# A nanobody against a RelE/ParE family toxin

The target is a type II toxin-antitoxin system RelE/ParE family toxin from Hyphomicrobiales.

Target sequence: MECRIVFHAKAEAELEQLYEDIAERASPAVAWNFVVGIRDHCLGLSTFPQRGTERVEIMPGLRIIGYRRAVSIVFAVDGERVLILGIFYAGRNITPELLEERL

Starting nanobody, numbered sequentially rather than by an antibody scheme: QWQLVESGGGLVQAGGSLRLSCTASGFTGGLGITAWYRQTAGNEREWVAFISRSGNPNYAKSVKGRFTISRDNAKNTVYLQMNSLKPEDTAVYYCATVVLNPEAKPNNHWGQGTPVTVSS

Nothing here has been assayed: all structures and effects on binding are computed predictions.

## CDR2 and CDR3

The binder's Ser52 only grazes target Glu16 and Glu20, while its Pro102, Glu103 and Ala104 make no lasting contact. Would you expect S52T/P102I/E103S/A104S to help it engage the target?

Yes, it should help, and this becomes the baseline. Thr52 rests against both glutamates, and nearby Ser54 and Asn56 gain hydrogen bonds to target Glu16 and Glu20, respectively. Ile102 finds a hydrophobic partner in target Leu43. Either loop could account for the gain.

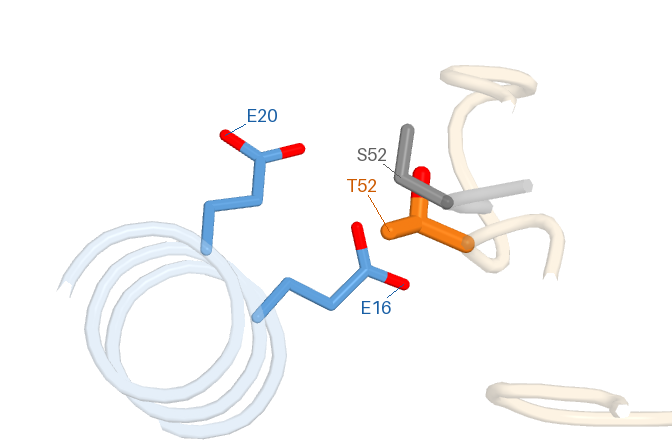
S52T beside target Glu16 and Glu20, with the old side chain gray, the new one orange and target residues blue. Dashes in these pictures mark polar contacts in a single prediction; the text counts only contacts that most of the models share.

Binder Thr52 and Ser54 now meet target Glu16, Val98 lies against target Trp32, Val35 and Arg39, and Lys105 against Asp40. What's T52H/S54N/V98Y/K105F likely to do to binding?

Likely diminish it greatly, with no reliable pose predicted. The new rings may crowd the interface, though no single replacement can be blamed.

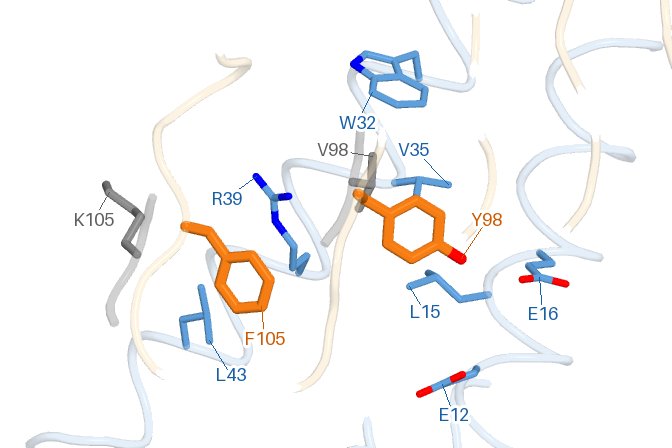
V98Y/K105F with target residues including Trp32, Val35, Arg39 and Leu43.

Binder Phe50 covers target Tyr19, Ala23 and Pro28. Arg53 forms a salt bridge and Asn101 a hydrogen bond with target Glu12, while Ser104 skims Leu43. Could F50L/R53E/N101D/S104R give a tighter hold?

No, the predicted hold is far looser, and the pose is uncertain. Turning both of those Glu12 partners into acids plausibly trades attraction for repulsion.

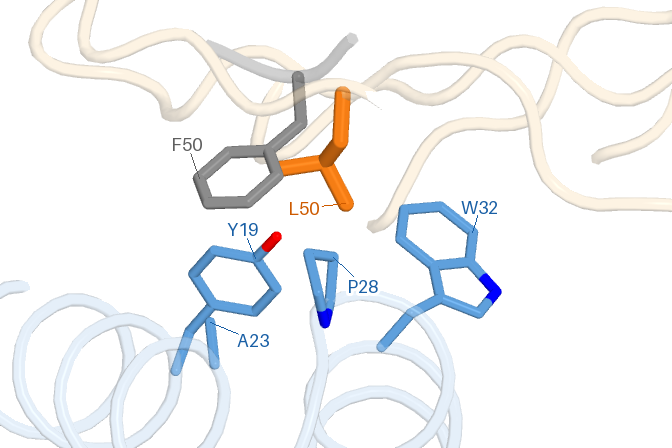
F50L near target Tyr19, Ala23, Pro28 and Trp32.

Binder Asn101 also hydrogen-bonds to the backbone of target Phe7. Thr34 brushes target Trp32, Val99 has a backbone hydrogen bond to Arg39, and Lys105 meets Asp40. Would you expect T34S/V99L/N101D/K105S to help?

No, it should hinder engagement. Ser34 and Leu99 preserve the earlier contacts, but Asp101 loses both hydrogen bonds and Ser105 leaves the target, making these two the likelier causes.

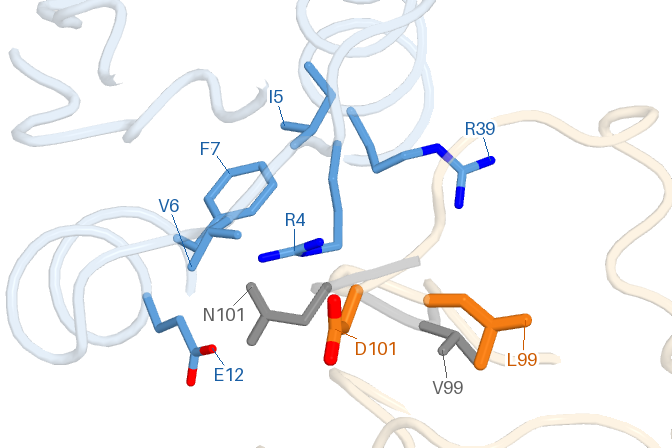
N101D/V99L with target residues including Arg4, Phe7, Glu12 and Arg39.

Binder Ala96 sits against target Trp32, which Thr97 just reaches, while Thr52 and Asn101 engage the target's glutamates. What's T52I/A96L/T97V/N101D likely to do?

Likely diminish binding sharply, and no convincing pose emerges. Leucine may be too big beside the tryptophan, and the changes at 52 and 101 may upset the polar contacts.

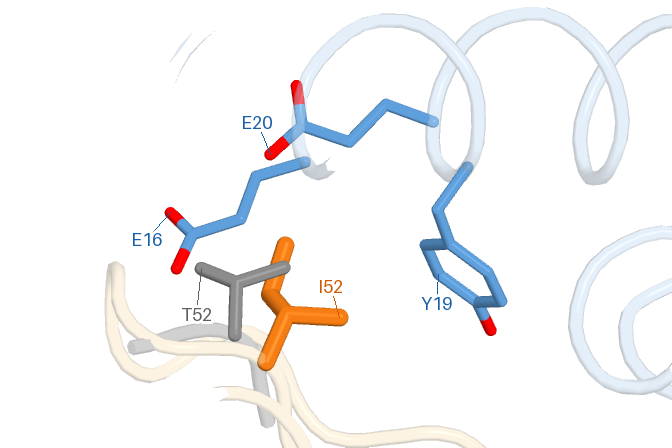
T52I beside target Glu16, Tyr19 and Glu20.

## Around target Arg39, the glutamates and Trp32

Binder Pro106 leans on target Arg39. Could P106M tighten the hold?

No, a looser hold is predicted. Met106 finds no steady partner, and binder Ile102 loses target Leu43. Proline's rigid ring may help keep this stretch of CDR3 in position.

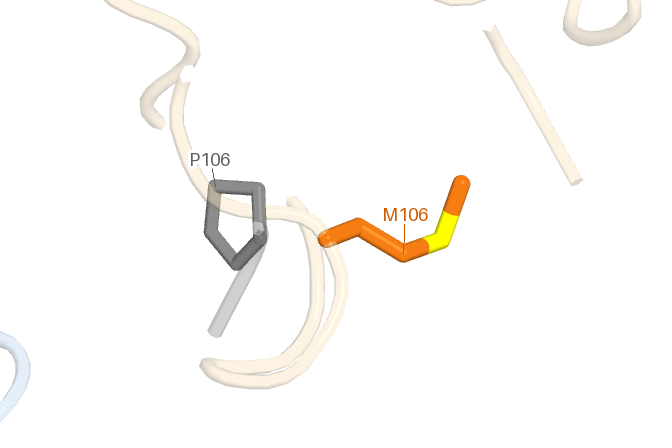
P106M, with the old binder laid onto the new pose and no target residue close enough to draw.

Binder Asn101 links the target's Glu12 and Phe7 backbone. Would you expect N101I to help engagement?

No, it should hinder it severely, and the binder can no longer be placed reliably. An amide can both donate and accept hydrogen bonds, whereas isoleucine's side chain does neither and charged aspartate only accepts. That may explain why neither stands in for asparagine.

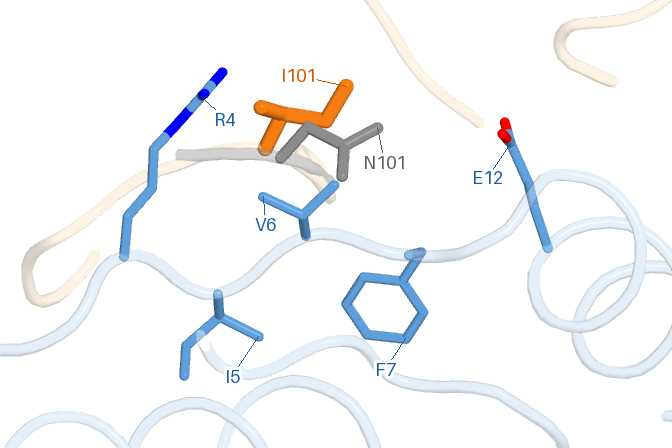
N101I near target Arg4, Ile5, Val6, Phe7 and Glu12.

Binder Thr52 nestles against target Glu16 and Glu20. What's T52D likely to do to binding?

Likely diminish it, leaving the pose unresolved. A carboxylate placed beside two others is probably repelled.

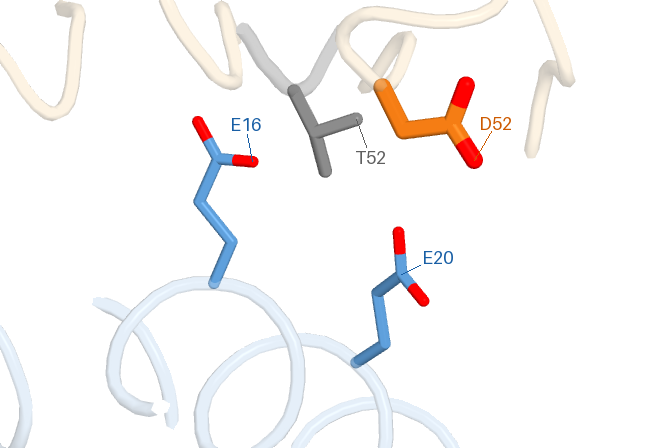
T52D beside target Glu16 and Glu20.

Binder Thr34, in CDR1, makes only glancing contact with target Trp32. Could T34L give a tighter hold?

No, the modelled hold is looser, with no dependable pose. So slight a contact does not explain the loss.

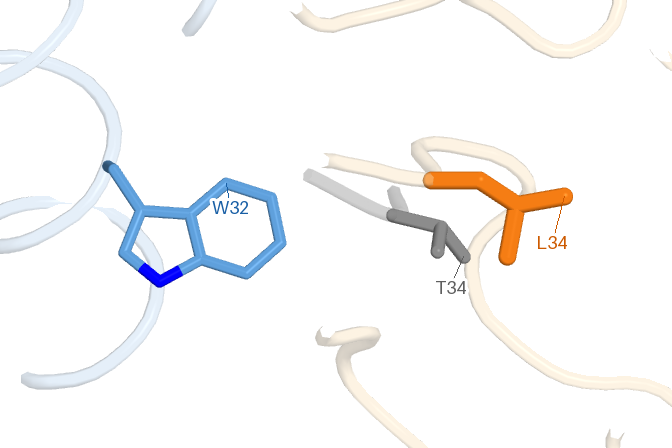
T34L near target Trp32.

Binder Thr34 and Ser104 lightly touch target Trp32 and Leu43, while Thr52 and Asn101 face the glutamates. Would you expect T34S/T52R/N101E/S104A to help?

No, it should hinder engagement, and the binder's placement is doubtful. Glu101 may repel target Glu12, and Arg52 may be too long despite its complementary charge.

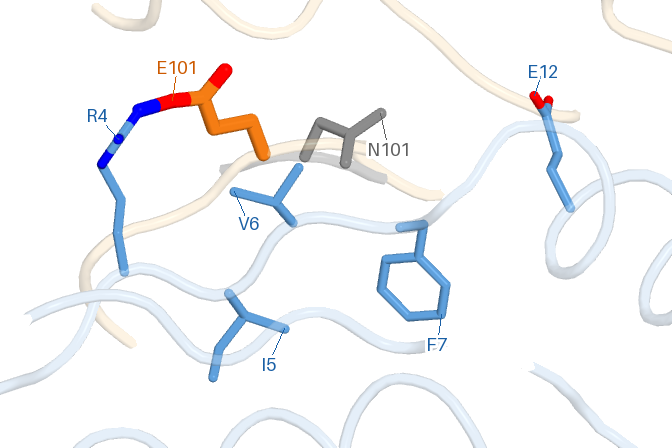
N101E with target residues including Phe7 and Glu12.

Binder Val99 makes a backbone hydrogen bond to target Arg39. What's V99L alone likely to do?

Likely enhance binding, so it joins the baseline. The hydrogen bond persists and binder Val98 loses its packing against Arg39, so the contacts offer no clear reason for the gain. V99L was also in the unsuccessful fourth trial: a losing combination can conceal a useful replacement.

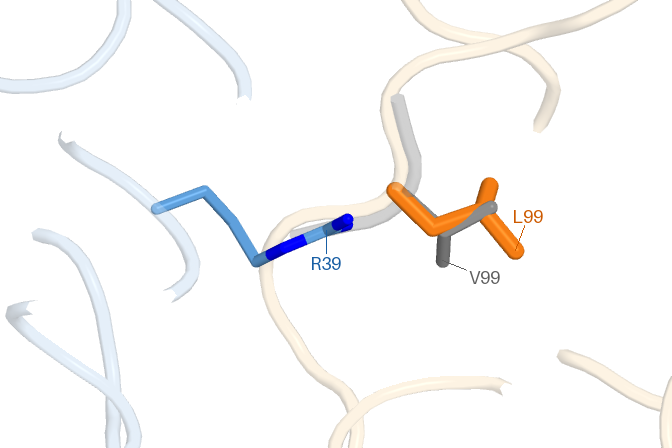
V99L beside target Arg39.

## Around target Tyr19, Pro28 and Trp32

Binder Phe50 spreads its ring across target Tyr19, Ala23 and Pro28. Could F50I give a tighter hold?

Yes, a much tighter hold is predicted, and this is the new baseline. Ile50 keeps Tyr19 and Pro28 and exchanges Ala23 for Trp32. Binder Asn58 gains a hydrogen bond to Tyr19 and contact with Pro28, while Val98 regains target Arg39 and Thr52 gives up Glu20. The smaller, branched side chain may let the surfaces settle closer.

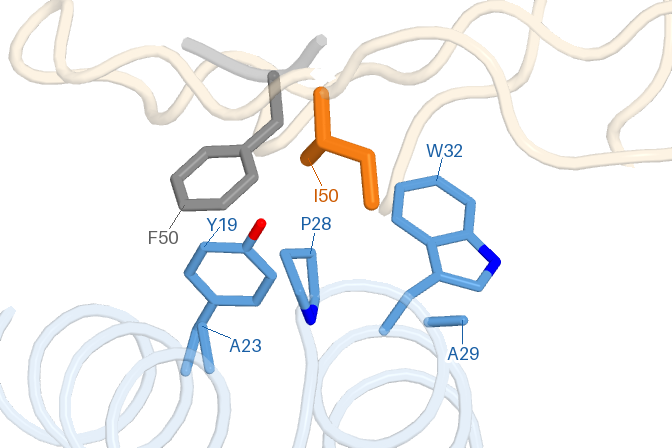
F50I among target Tyr19, Ala23, Pro28, Ala29 and Trp32.

Binder Val98 now touches target Trp32 and Arg39. Would you expect V98L to help?

No, predicted engagement seems unaffected, and the baseline keeps valine. Leu98 additionally reaches target Val35 and Val36, so there appears to be room here, but little reward for filling it.

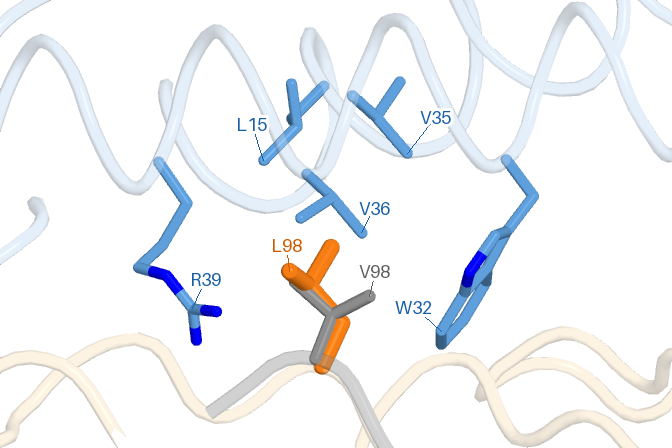
V98L among target Leu15, Trp32, Val35, Val36 and Arg39.

Binder Thr52 and Ser54 now both hydrogen-bond to target Glu16, and Ala96 abuts target Trp32. What's T34I/T52Y/S54R/A96K likely to do, given that binder Thr34 also skirts that ring?

Likely diminish binding greatly, and no trustworthy pose remains. Bulkier residues probably disrupt the bonds to Glu16, and lysine may bury a charge at the interface.

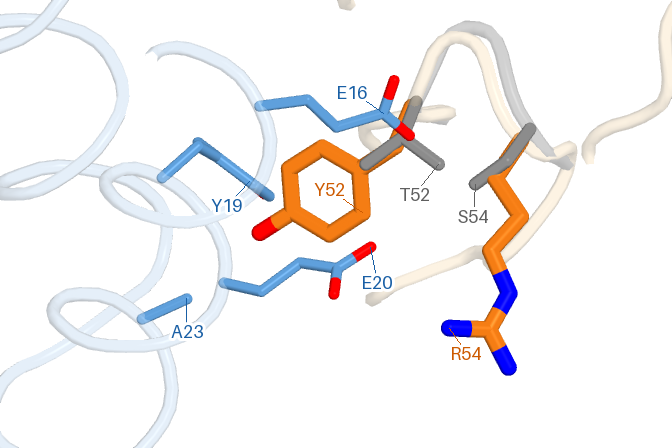
T52Y/S54R laid onto the earlier design's pose, near target Glu16, Tyr19, Glu20 and Ala23.

Binder Ile50 and Asn58 share target Tyr19 and Pro28, Val98 meets Trp32 and Arg39, and Lys105 grazes Leu43. Could I50F/N58Y/V98L/K105S tighten the hold?

No, the expected hold is far looser. Phe50 lacks the Trp32 contact, and Tyr58 loses both of asparagine's interactions. Since V98L alone is neutral, suspicion falls mainly on positions 50 and 58.

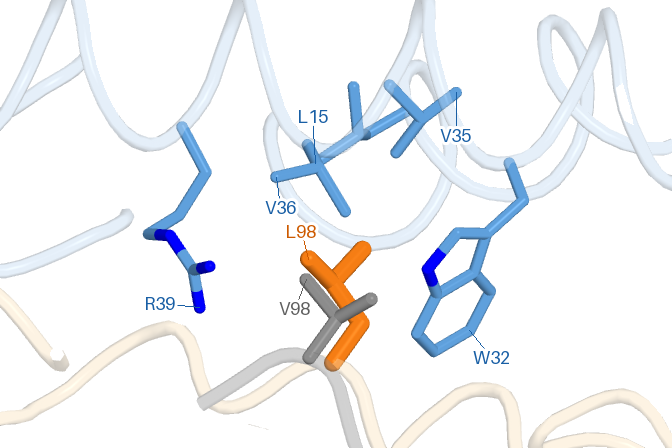
V98L with target Leu15, Trp32, Val35, Val36 and Arg39.

Take the same Ile50 and Asn58, along with binder Asn101, bonded to target Glu12, and Ser103, just reaching target Cys3. Would you expect I50F/N58W/N101D/S103G to help?

No, it should hinder engagement badly. Trp58 lies against target Ala23, Glu24 and Pro28, but the hydrogen bonds from binder positions 52, 58 and 101 disappear. The new packing apparently cannot compensate.

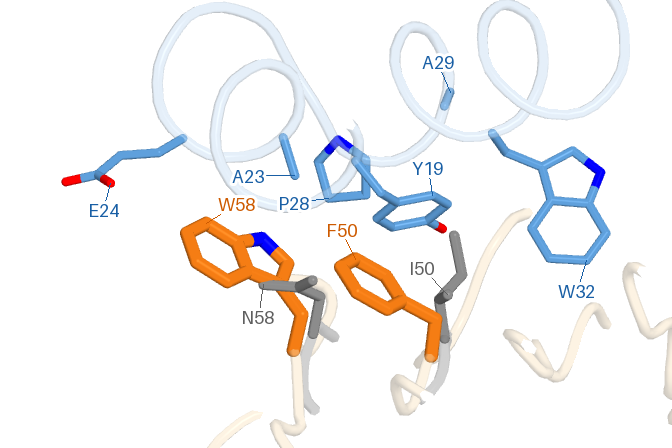
I50F/N58W with target residues including Tyr19, Ala23, Glu24 and Pro28.

Return to binder Val98, against target Trp32 and Arg39. What's V98I likely to do to binding?

Likely nothing, so valine stays. Ile98 keeps Trp32 and trades Arg39 for target Val35 and Val36. Valine, leucine and isoleucine seem interchangeable on this hydrophobic patch.

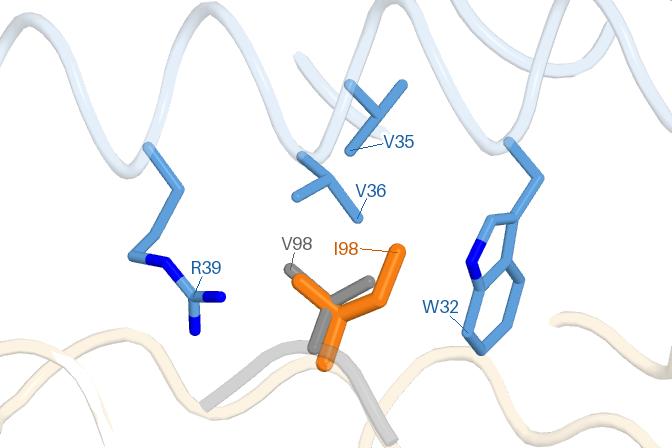
V98I beside target Trp32, Val35, Val36 and Arg39.

Binder Thr52 hydrogen-bonds to target Glu16 and rests on Tyr19, with Glu20 nearby. Could T52R give a tighter hold?

No, the computed hold is much looser. Arg52 does form a salt bridge with Glu20, but binder positions 52 and 54 lose their bonds to Glu16, and Asn58 loses its bond to Tyr19. One long side chain seems to displace a whole network.

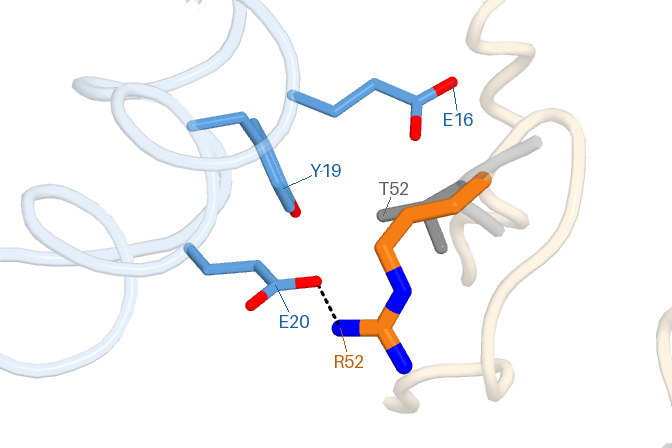
T52R beside target Glu16, Tyr19 and Glu20.

Binder Thr52, Asn58 and Asn101 bond to target Glu16, Tyr19 and Glu12, respectively, and Val98 touches Trp32 and Arg39. Would you expect T52R/N58W/V98L/N101E to help?

No, it should hinder engagement greatly, and the pose is unsettled. T52R is already harmful alone, and removing both amides probably adds to the damage.

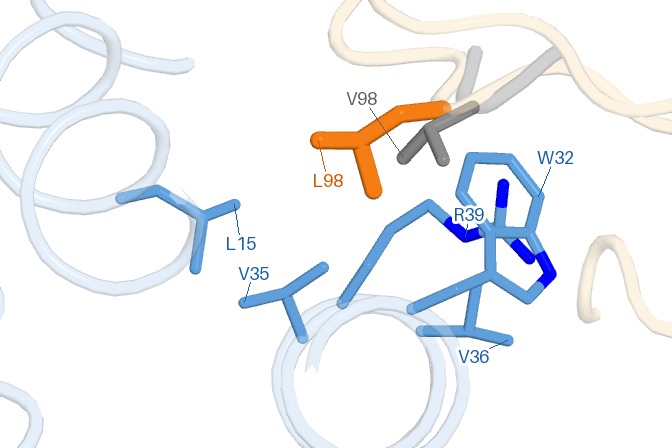
V98L near target Leu15, Trp32, Val35, Val36 and Arg39.

## The whole interface

The best design carries F50I/S52T/V99L/P102I/E103S/A104S. It is predicted to bind far better than the starting nanobody, with a confidently modelled interface.

Final sequence: QWQLVESGGGLVQAGGSLRLSCTASGFTGGLGITAWYRQTAGNEREWVAIITRSGNPNYAKSVKGRFTISRDNAKNTVYLQMNSLKPEDTAVYYCATVLLNISSKPNNHWGQGTPVTVSS

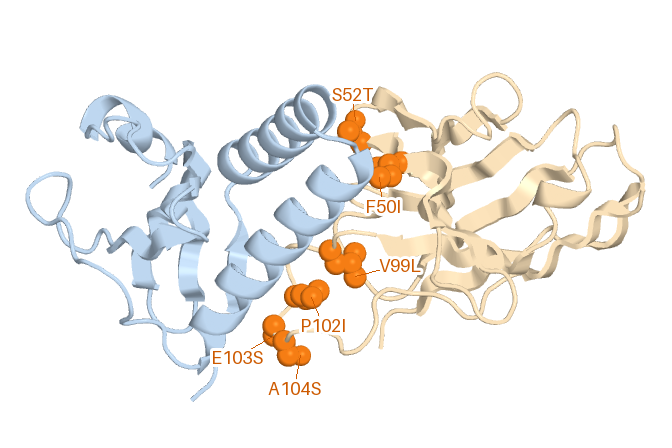
The final complex, with the target pale blue, the binder pale orange and side chains that differ from the start as orange spheres.

What does this target want from a binder? Against its Tyr19, Pro28 and Trp32, the predictions favor compact hydrophobic packing, most clearly isoleucine over phenylalanine at binder position 50, supported by Ile33, Ala35, Tyr37, Trp47 and Ala96. In CDR3, position 98 accepts valine, leucine or isoleucine, 99 prefers leucine, and 106 prefers proline to methionine. Binder Leu100 covers target Phe7 and Leu15, and Ile102 meets Leu43, though neither is tested alone.

Around this core, the predictions favor small, neutral hydrogen-bonding side chains: binder Thr52 and Ser54 for target Glu16, Asn56 for Glu20, Asn58 for Tyr19, and Asn101 for Glu12, which also pairs with binder Arg53. They disfavor either charge at 52 and loss of the amide at 101. On the weaker evidence of combined replacements, they also disfavor aromatic rings at 58 and bulky side chains at 96.